# Mutating a helical minibinder against a sigma-E family factor

The target is an RNA polymerase sigma-70 factor of the sigma-E family, from Actinomycetes. Sigma factors direct bacterial RNA polymerase to promoters.

Target sequence, possibly a single domain: MNRHDGFREFVLARQQALMRTAYLLVGDAHLAEDLLQSVLARVVGHWPKLSRDGGNPEAYTRKALVNQYISWRRRPRPESPSADPPERGSSSEEATLDRIVLHQALAKLTRKQRAVIVLRFWEDLTEAQTADALGCSIGNVKSQTHHALARLRALAPELSDLHIEEVAR

Starting binder, 66 residues in two helices: MSREEIFREIERRARPQFREMRREFREILDDDELSDEEKEEAIFRIIKRFLQILVLLYEAEERARR

Predicted starting complex, target first:
């Protein structure tokens, strides 16, 4: 069947980038896979339109991923699912403490705050591009960015002090 | 030198690091020699570094605002 020509190639080429974004949004590998699979099922249904000239399947998929994450209010968020020390494969108490700090900080962000940070800094979108993807104003993007960063600073002061020598140079 | 110049310099330095982190993240996911637990640990280190840089940006922005 040629209706989906190029879709499999698109998934193979972009799957890992999309998985990275999903992982940053949900904080759990299994939920990230669920989110991505749900979005890809929608993308395949729109594939003939997305694969035509002028289509941008990567941008559509990224926008769908983020908006579906935000709308997942009915799904339970993992809250401290790894609060206990990890077993096997984990090496030290330092790694365990880092996981606790990471989970606590990310859990305190609203879904929109988390999405804005991921789009602005991980995906490298401008404030205008982020506003367009989220369907909100540029002012709202600026406000959400500021509030999210302030929360990270307040909840994880250890992040600012111990291991940030490379960027300060 | 103004506070705004300090903020922009830190932001300018941070963008290439975010690009490098995306590349590293991709390499971890592509590495079939790593167990799921080893990938998770490496990914946590990348996410921690990402958050550390974001906190630095916040502190620079706050200084620029003052």
């Amino acid at each position: 069947m040629n209706r989906h020509d190029g879709f499999r190639e698109f998934v193979l080429a972009r799957q890992q980038a999309l998985m990275r974004t999903a992982y940053l949004l949900v904080g759990d590998a299994h939920l990230a896979e669920d989110l991505l699979q749900s979005v890809l099922a929608r993308v395949v249904g729109h594939w003939p339109k997305l694969s035509r000239d002028g289509g941008n399947p990567e941008a559509y998929t990224r926008k769908a991923l983020v908006n579906q994450y935000i709308s997942w209010r009915r799904r339970p968020r993992p809250e401290s699912p790894s609060a206990d020390p990890p077993e096997r494969g984990s090496s030290s108490e330092e790694a365990t403490l880092d996981r606790i700090v990471l989970h606590q900080a990310l859990a305190k962000l609203t879904r929109k705050q988390r999405a804005v940070i991921v789009l602005r800094f991980w995906e490298d979108l401008t404030e205008a591009q982020t506003a367009d993807a989220l369907g909100c104003s540029i002012g709202n993007v600026k406000s959400q960015t500021h509030h999210a960063l302030a929360r990270l600073r307040a909840l994880a002061p250890e992040l600012s002090d111990l291991h940030i020598e490379e960027v300060a140079r | 030198m103004s506070r705004e110049e300090i903020f922009r310099e830190i932001e300018r330095r941070a963008r290439p690091q975010f690009r490098e982190m995306r590349r590293e993240f991709r390499e971890i996911l592509d590495d079939d020699e790593l167990s799921d637990e080893e990938k998770e640990e490496a990914i946590f280190r990348i996410i921690k570094r990402f958050l550390q840089i974001l906190v630095l940006l916040y502190e620079a922005e706050e200084r620029a605002r003052r």

The site is mostly helical. It includes the aromatic residues Tyr23, Phe121 and Trp122, several leucines, and charged residues such as Asp124 and Arg153. Throughout, target residues take three-letter names, while binder residues are spelled out.

All structures and effects here come from a prediction model, so real binding may differ. Each mutant is built on and compared with the current lead, initially the starting binder.

## Glutamate 40 to aspartate, phenylalanine 44 to histidine, valine 55 to proline

This mutant is predicted to weaken binding sharply, and it has no reliable placement on the target. Phenylalanine 44 originally lies against Arg99 and Leu102, and valine 55 against Leu152, Arg153 and Ser160. Proline disrupts helical hydrogen bonding, making it a plausible culprit, though the three mutations cannot be separated.

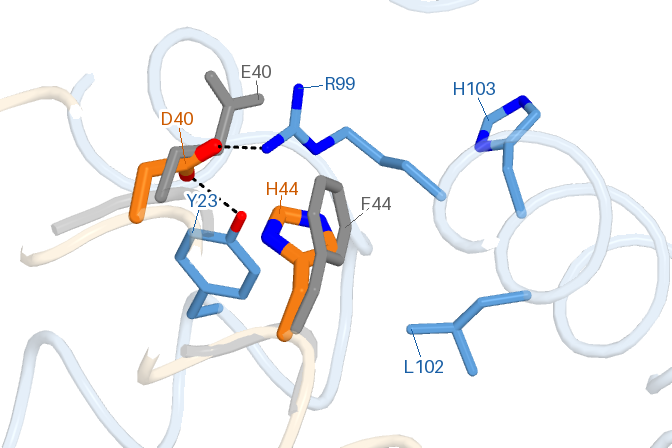
Phenylalanine 44 to histidine and glutamate 40 to aspartate near Tyr23, Arg99 and Leu102, with old side chains gray, new ones orange and target residues blue. Here and below, any dashes link polar atoms that lie close in one sampled model; the description keeps to bonds found in a majority of the models.

## Arginine 22 to histidine, glutamate 40 to leucine, glutamate 59 to aspartate

Computed binding goes down. Histidine keeps arginine's hydrogen bond to the Trp122 backbone, aspartate keeps the salt bridge to Arg153, and leucine 40 settles against Arg99. The contacts leave the decline unexplained.

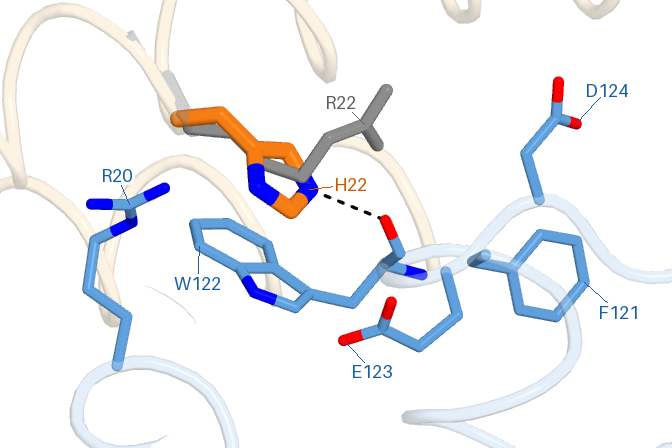
Arginine 22 to histidine beside Phe121, Trp122 and Asp124.

## Arginine 22 to phenylalanine, leucine 29 to glutamine, glutamate 59 to aspartate

These mutations are expected to reduce affinity greatly, and the binder's position becomes uncertain. Phenylalanine's side chain cannot donate a hydrogen bond to the Trp122 backbone, which may contribute. The leucine that rested on Gln16 and the glutamate paired with Arg153 also change.

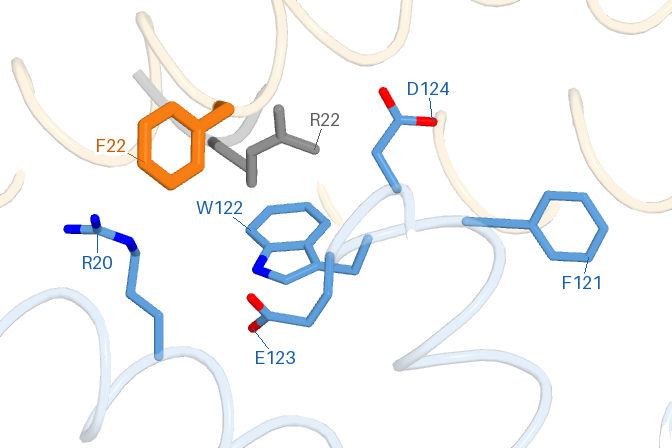
Arginine 22 to phenylalanine near Arg20, Phe121 and Trp122.

## Glutamine 17 to histidine, arginine 22 to isoleucine, glutamine 52 to leucine

Computed binding drops steeply, with no dependable model of the complex. Glutamine 17 only grazes the target in the lead, and leucine seems a reasonable neighbor for Leu159, which glutamine 52 touches. That casts suspicion on isoleucine 22, which cannot replace arginine's hydrogen bond.

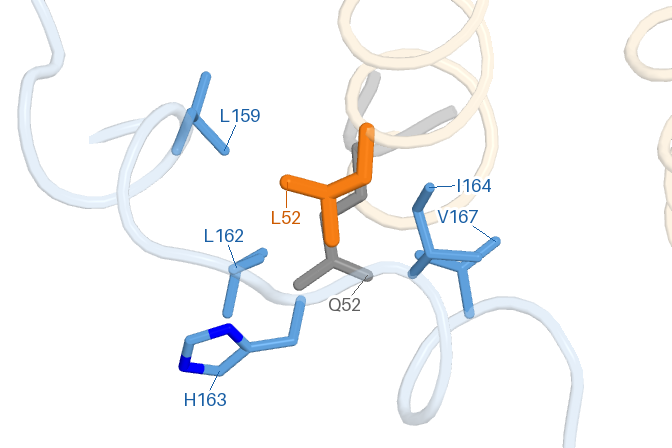
Glutamine 52 to leucine near Leu159, Leu162 and Ile164.

## Isoleucine 47 to glutamine, glutamate 59 to phenylalanine

The pair is predicted to weaken binding, and where the binder sits is unclear. Isoleucine 47 nestles among Tyr23, Leu24 and Leu102, a greasy setting for a polar amide. Phenylalanine 59 also cannot form the salt bridge to Arg153. Either could be costly.

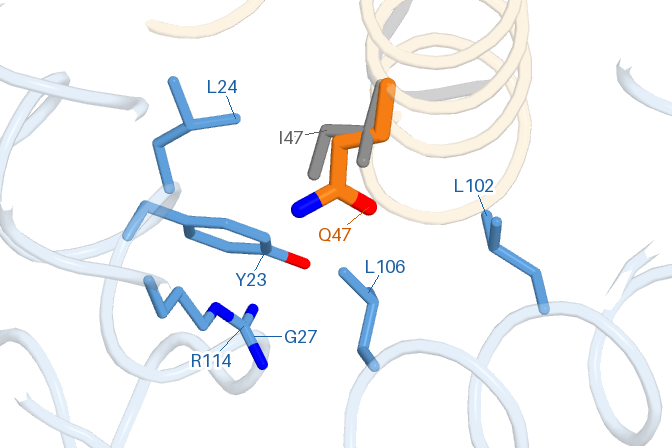
Isoleucine 47 to glutamine among Tyr23, Leu24 and Leu102.

## Glutamate 41 to arginine, isoleucine 46 to tyrosine

A large fall in computed binding follows, without a trustworthy bound arrangement. Glutamate 41 pairs with Arg99 in the lead, so arginine could turn attraction into repulsion. Tyrosine may also be too bulky where isoleucine 46 meets Trp122.

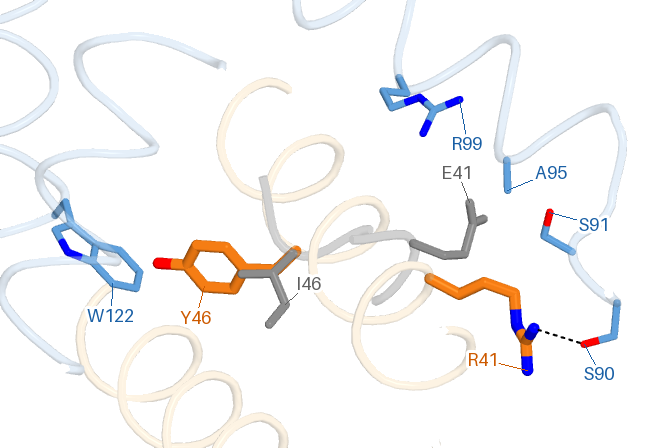
Glutamate 41 to arginine and isoleucine 46 to tyrosine, with Arg99 and Trp122.

## Phenylalanine 25 to tryptophan, phenylalanine 44 to glutamine, leucine 56 to valine

This combination is expected to enhance affinity. Tryptophan keeps phenylalanine's contacts with Arg20, Tyr23 and Trp122, and its larger ring also reaches Leu24. Glutamine 44 trades packing against Arg99 and Leu102 for a hydrogen bond to Tyr23. Valine 56 stays on Ile164 and Val167 and adds Leu162.

Fuller packing and the new hydrogen bond may outweigh the losses, which include the salt bridge from glutamate 41 to Arg99. All three mutations go into the new lead.

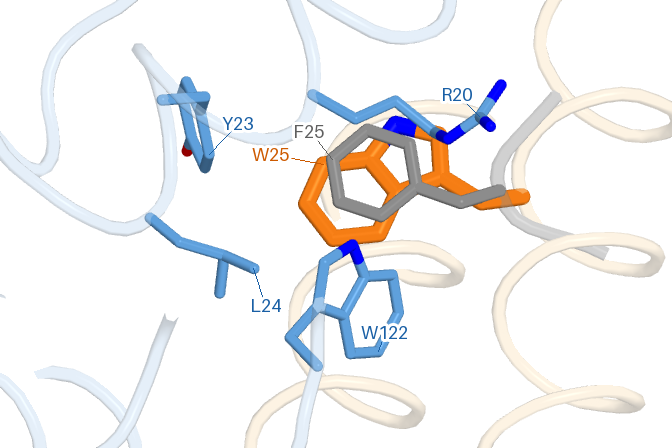
Phenylalanine 25 to tryptophan among Arg20, Tyr23, Leu24 and Trp122.

## Isoleucine 10 to valine, leucine 57 to isoleucine

Computed binding goes up, and this mutant becomes the current lead. The shorter valine draws back from Ile164 and Val167, while isoleucine 57 takes over leucine's contact with Phe121. Elsewhere, glutamate 41 gains a hydrogen bond to Ser91. These small shifts offer no clear reason for the gain.

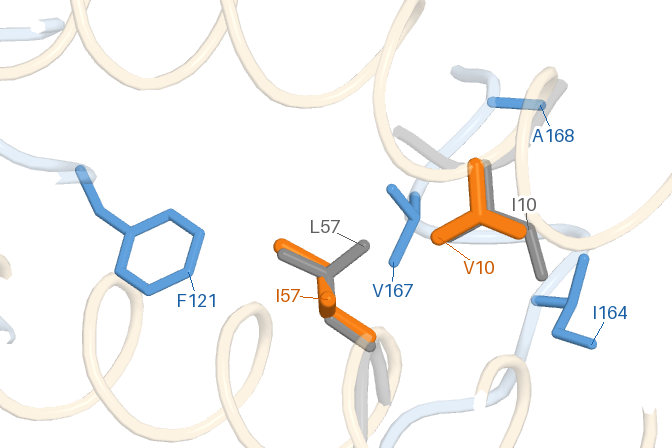
Isoleucine 10 to valine and leucine 57 to isoleucine, with Phe121, Ile164 and Val167.

## Leucine 51 to valine, glutamine 52 to alanine

Predicted binding is essentially unchanged, so the lead stays. Valine still meets Leu102 and Leu106 but falls short of Leu159, and alanine gives up most of glutamine's contact with Leu159 and Leu162. Close packing on those last two leucines seems dispensable here.

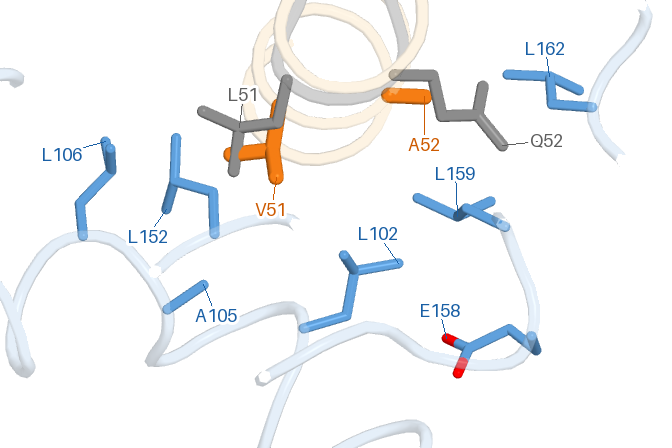
Leucine 51 to valine and glutamine 52 to alanine near Leu102, Leu106 and Leu159.

## Glutamine 17 to aspartate, arginine 26 to tyrosine, phenylalanine 50 to valine

This mutant is predicted to weaken binding substantially. Phenylalanine 50 spans Phe121 and Trp122, whereas valine reaches only Trp122, and valine 55 slips off Leu152 and Leu159. Tyrosine 26 keeps arginine's contact with Gln16, and position 17 had little contact to lose. A gap in the hydrophobic center is the likeliest explanation.

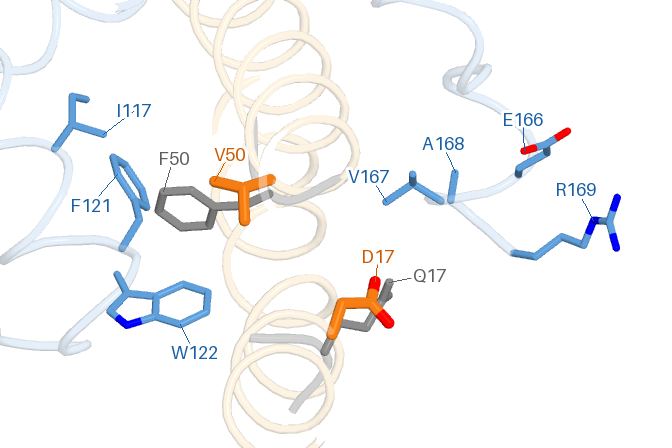
Phenylalanine 50 to valine and glutamine 17 to aspartate, with Phe121, Trp122 and Val167.

## Arginine 19 to lysine, methionine 21 to leucine

Computed binding holds level, and neither mutation is kept. Position 19 makes no lasting contact with either side chain. Leucine rests on Trp122 as methionine does, exchanging one nonpolar surface for another.

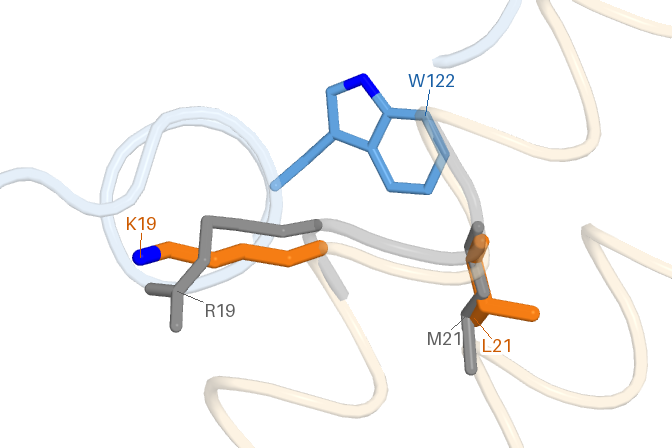
Methionine 21 to leucine and arginine 19 to lysine, shown with Trp122.

## Glutamate 37 to methionine, glutamate 40 to aspartate, leucine 51 to methionine

Little change in affinity is expected, and the lead stands. Methionine 37 loses a salt bridge to Arg88, apparently at little cost, while aspartate 40 preserves the one to Arg99. Flexible methionine 51 reaches Leu102, Leu106 and Leu159, just as leucine does.

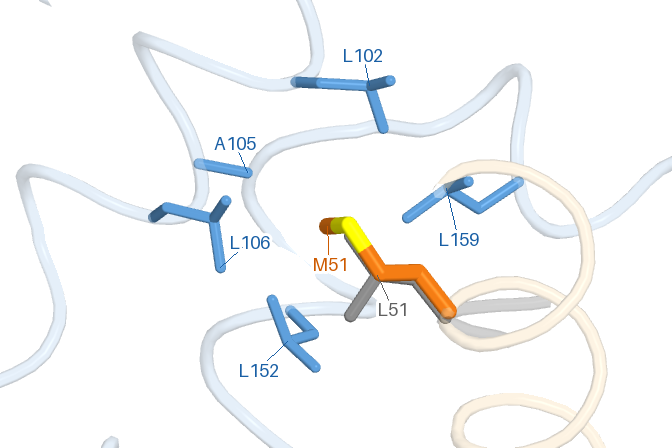
Leucine 51 to methionine among Leu102, Leu106 and Leu159.

## Arginine 22 to proline, phenylalanine 50 to leucine, leucine 51 to proline

Computed binding plunges, and the binder cannot be placed with confidence. Each helix receives a proline at a contact position, one facing Trp122 and the other the leucines around Leu106. Distorted helices are a likely cause, obscuring any effect of removing the ring at position 50.

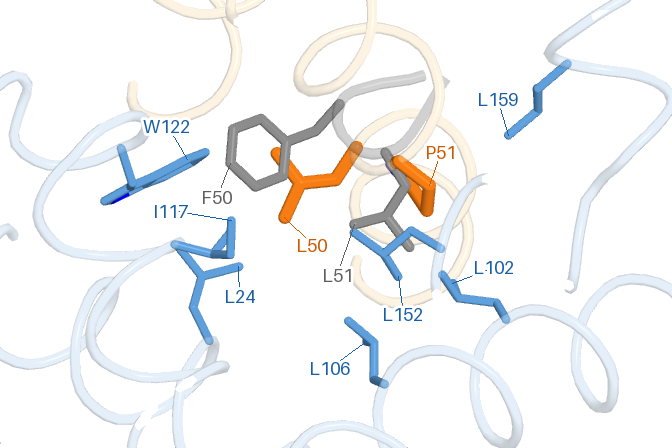
Leucine 51 to proline and phenylalanine 50 to leucine near Leu102, Leu106 and Trp122.

## Glutamate 11 to methionine, phenylalanine 18 to histidine, glutamate 41 to glutamine

The trio is expected to reduce affinity markedly. Histidine 18 still lies on Phe121 and adds a hydrogen bond to its backbone, methionine 11 joins it there, and glutamine 41 lets go of Ser91 and Ala95. The Ser91 bond also vanishes in mutants that hold level, so it is a poor explanation. Phe121 may prefer phenylalanine's more hydrophobic ring.

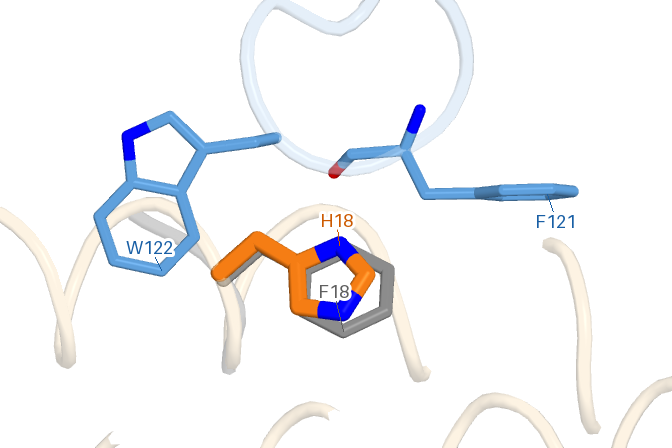
Phenylalanine 18 to histidine beside Phe121 and Trp122.

## Arginine 26 to lysine, leucine 51 to tyrosine, arginine 65 to histidine

Predicted binding stays about the same, leaving the lead in place. Tyrosine 51 keeps Leu106 and Leu159 and swaps Leu102 for Leu152, suggesting room for varied shapes. Lysine 26 eases away from Gln16, and histidine 65 loses a faint contact with His146.

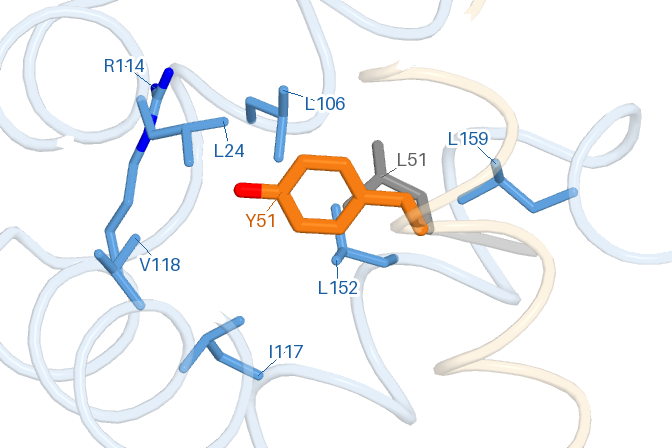
Leucine 51 to tyrosine among Leu106, Leu152 and Leu159.

## Glutamate 11 to tryptophan, arginine 49 to glutamate, glutamate 62 to glutamine

These mutations are predicted to weaken binding. Tryptophan 11 gains contact with Phe121, position 49 remains clear of the target, and position 62 still only brushes His146. Removing a negative charge near Arg120 might matter, but the contacts give no firm answer.

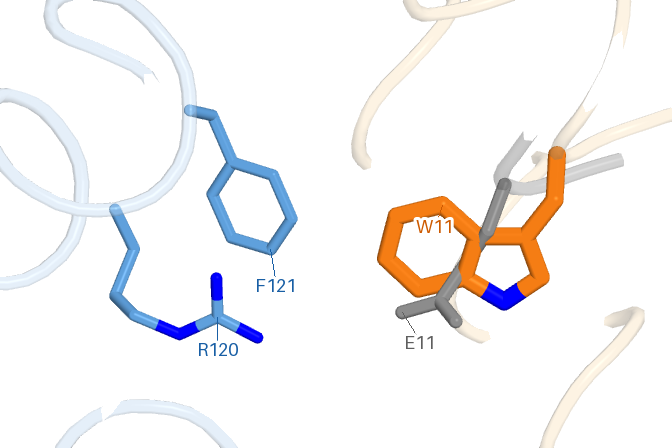
Glutamate 11 to tryptophan beside Arg120 and Phe121.

## Valine 10 to isoleucine, methionine 21 to leucine, leucine 51 to valine

Computed binding rises, making this mutant the current lead. Position 10 regains its original isoleucine, now without lasting target contact. Leucine 21 stays on Trp122, and valine 51 keeps Leu102 and Leu106 while releasing Leu159.

The latter two mutations each appeared in a neutral mutant, so the gain may depend on the combination. It could reflect a subtle resettling of the first helix: glutamate 4 gains a salt bridge to Lys142 and glutamate 11 meets Phe121, while arginine 13 leaves Ala168.

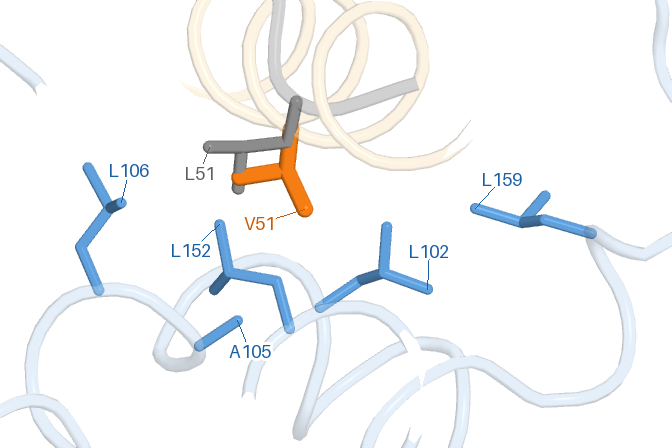
Leucine 51 to valine near Leu102, Leu106 and Leu159.

## Phenylalanine 18 to lysine, glutamine 44 to leucine, glutamate 59 to aspartate

A major loss of affinity is expected. Lysine 18 replaces ring packing on Phe121 with a hydrogen bond to its backbone and a salt bridge to Asp124, which arginine 15 abandons. Leucine 44 touches Arg99 and Leu102 but forfeits the hydrogen bond to Tyr23, and aspartate 59 stays paired with Arg153. As with histidine, polar contacts at position 18 may be poor compensation for phenylalanine.

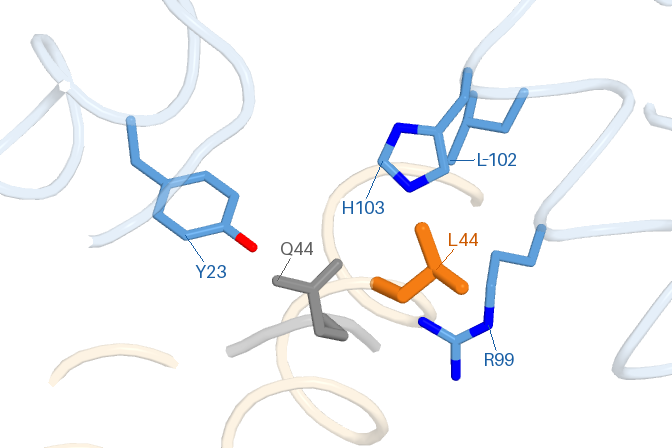
Glutamine 44 to leucine near Tyr23, Arg99 and Leu102.

## Arginine 15 to tryptophan, arginine 22 to methionine, arginine 26 to threonine

Computed binding goes down sharply, and the binder shifts on the target. Position 15 leaves Asp124 for Asp98 and Leu102, position 22 leaves Trp122 for Leu159 and Ser160, and position 26 moves away from Gln16. Glutamine 44 also loses its bond to Tyr23. The polar contacts of arginines 15 and 22 probably help orient the first helix.

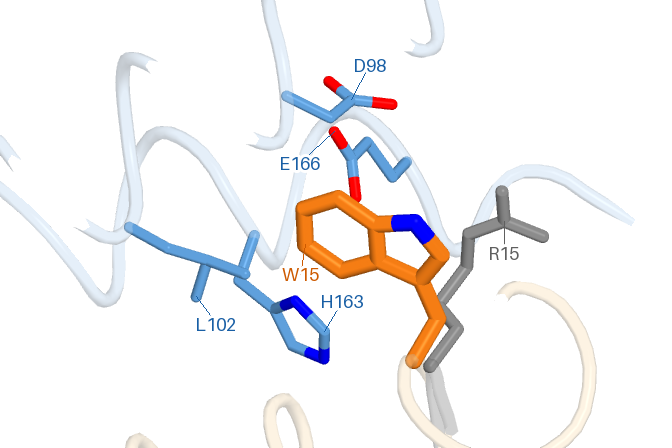
Arginine 15 to tryptophan near Asp98 and Leu102, with the old binder overlaid on the new pose.

## The resulting design

The best design overall is the lead carrying isoleucine 10, leucine 21 and valine 51. It is predicted to bind far more strongly than the starting binder, with a confidently modelled interface. It differs from the start by leucine 21, tryptophan 25, glutamine 44, valine 51, valine 56 and isoleucine 57.

Final sequence: MSREEIFREIERRARPQFRELRREWREILDDDELSDEEKEEAIQRIIKRFVQILVVIYEAEERARR

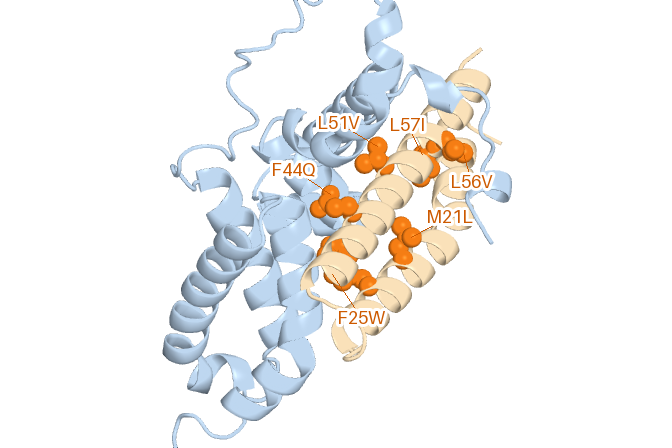
The final complex, with the target pale blue, the binder pale orange and side chains that differ from the start as orange spheres.

## What this target wants from a binder

Because mutations came in groups, preferences at single positions are inferences. The predictions favor a hydrophobic center: phenylalanines 18 and 50 on Phe121, tryptophan 25 between Tyr23 and Trp122, and isoleucine 47 on Tyr23 and Leu24. Leucine 54, valine 55 and tyrosine 58 extend that surface toward Leu149 and Arg153, while valine 56 and isoleucine 57 cover Ile164 and Phe121. Position 51 accepts valine, leucine, methionine or tyrosine, and position 21 methionine or leucine.

Around this center, the predictions favor specific polar partners: arginine 15 for Asp124, arginine 22 for the Trp122 backbone, glutamine 44 for Tyr23, and glutamates 11 and 59 for Arg120 and Arg153. Every mutant replacing arginine 22 or glutamate 59 fares worse, even when their contacts survive.

The predictions argue against prolines within the helices, polar side chains at 18 or 47, and a small side chain at 50. Extra contacts alone are no guarantee, since several mutants gain them while computed binding falls.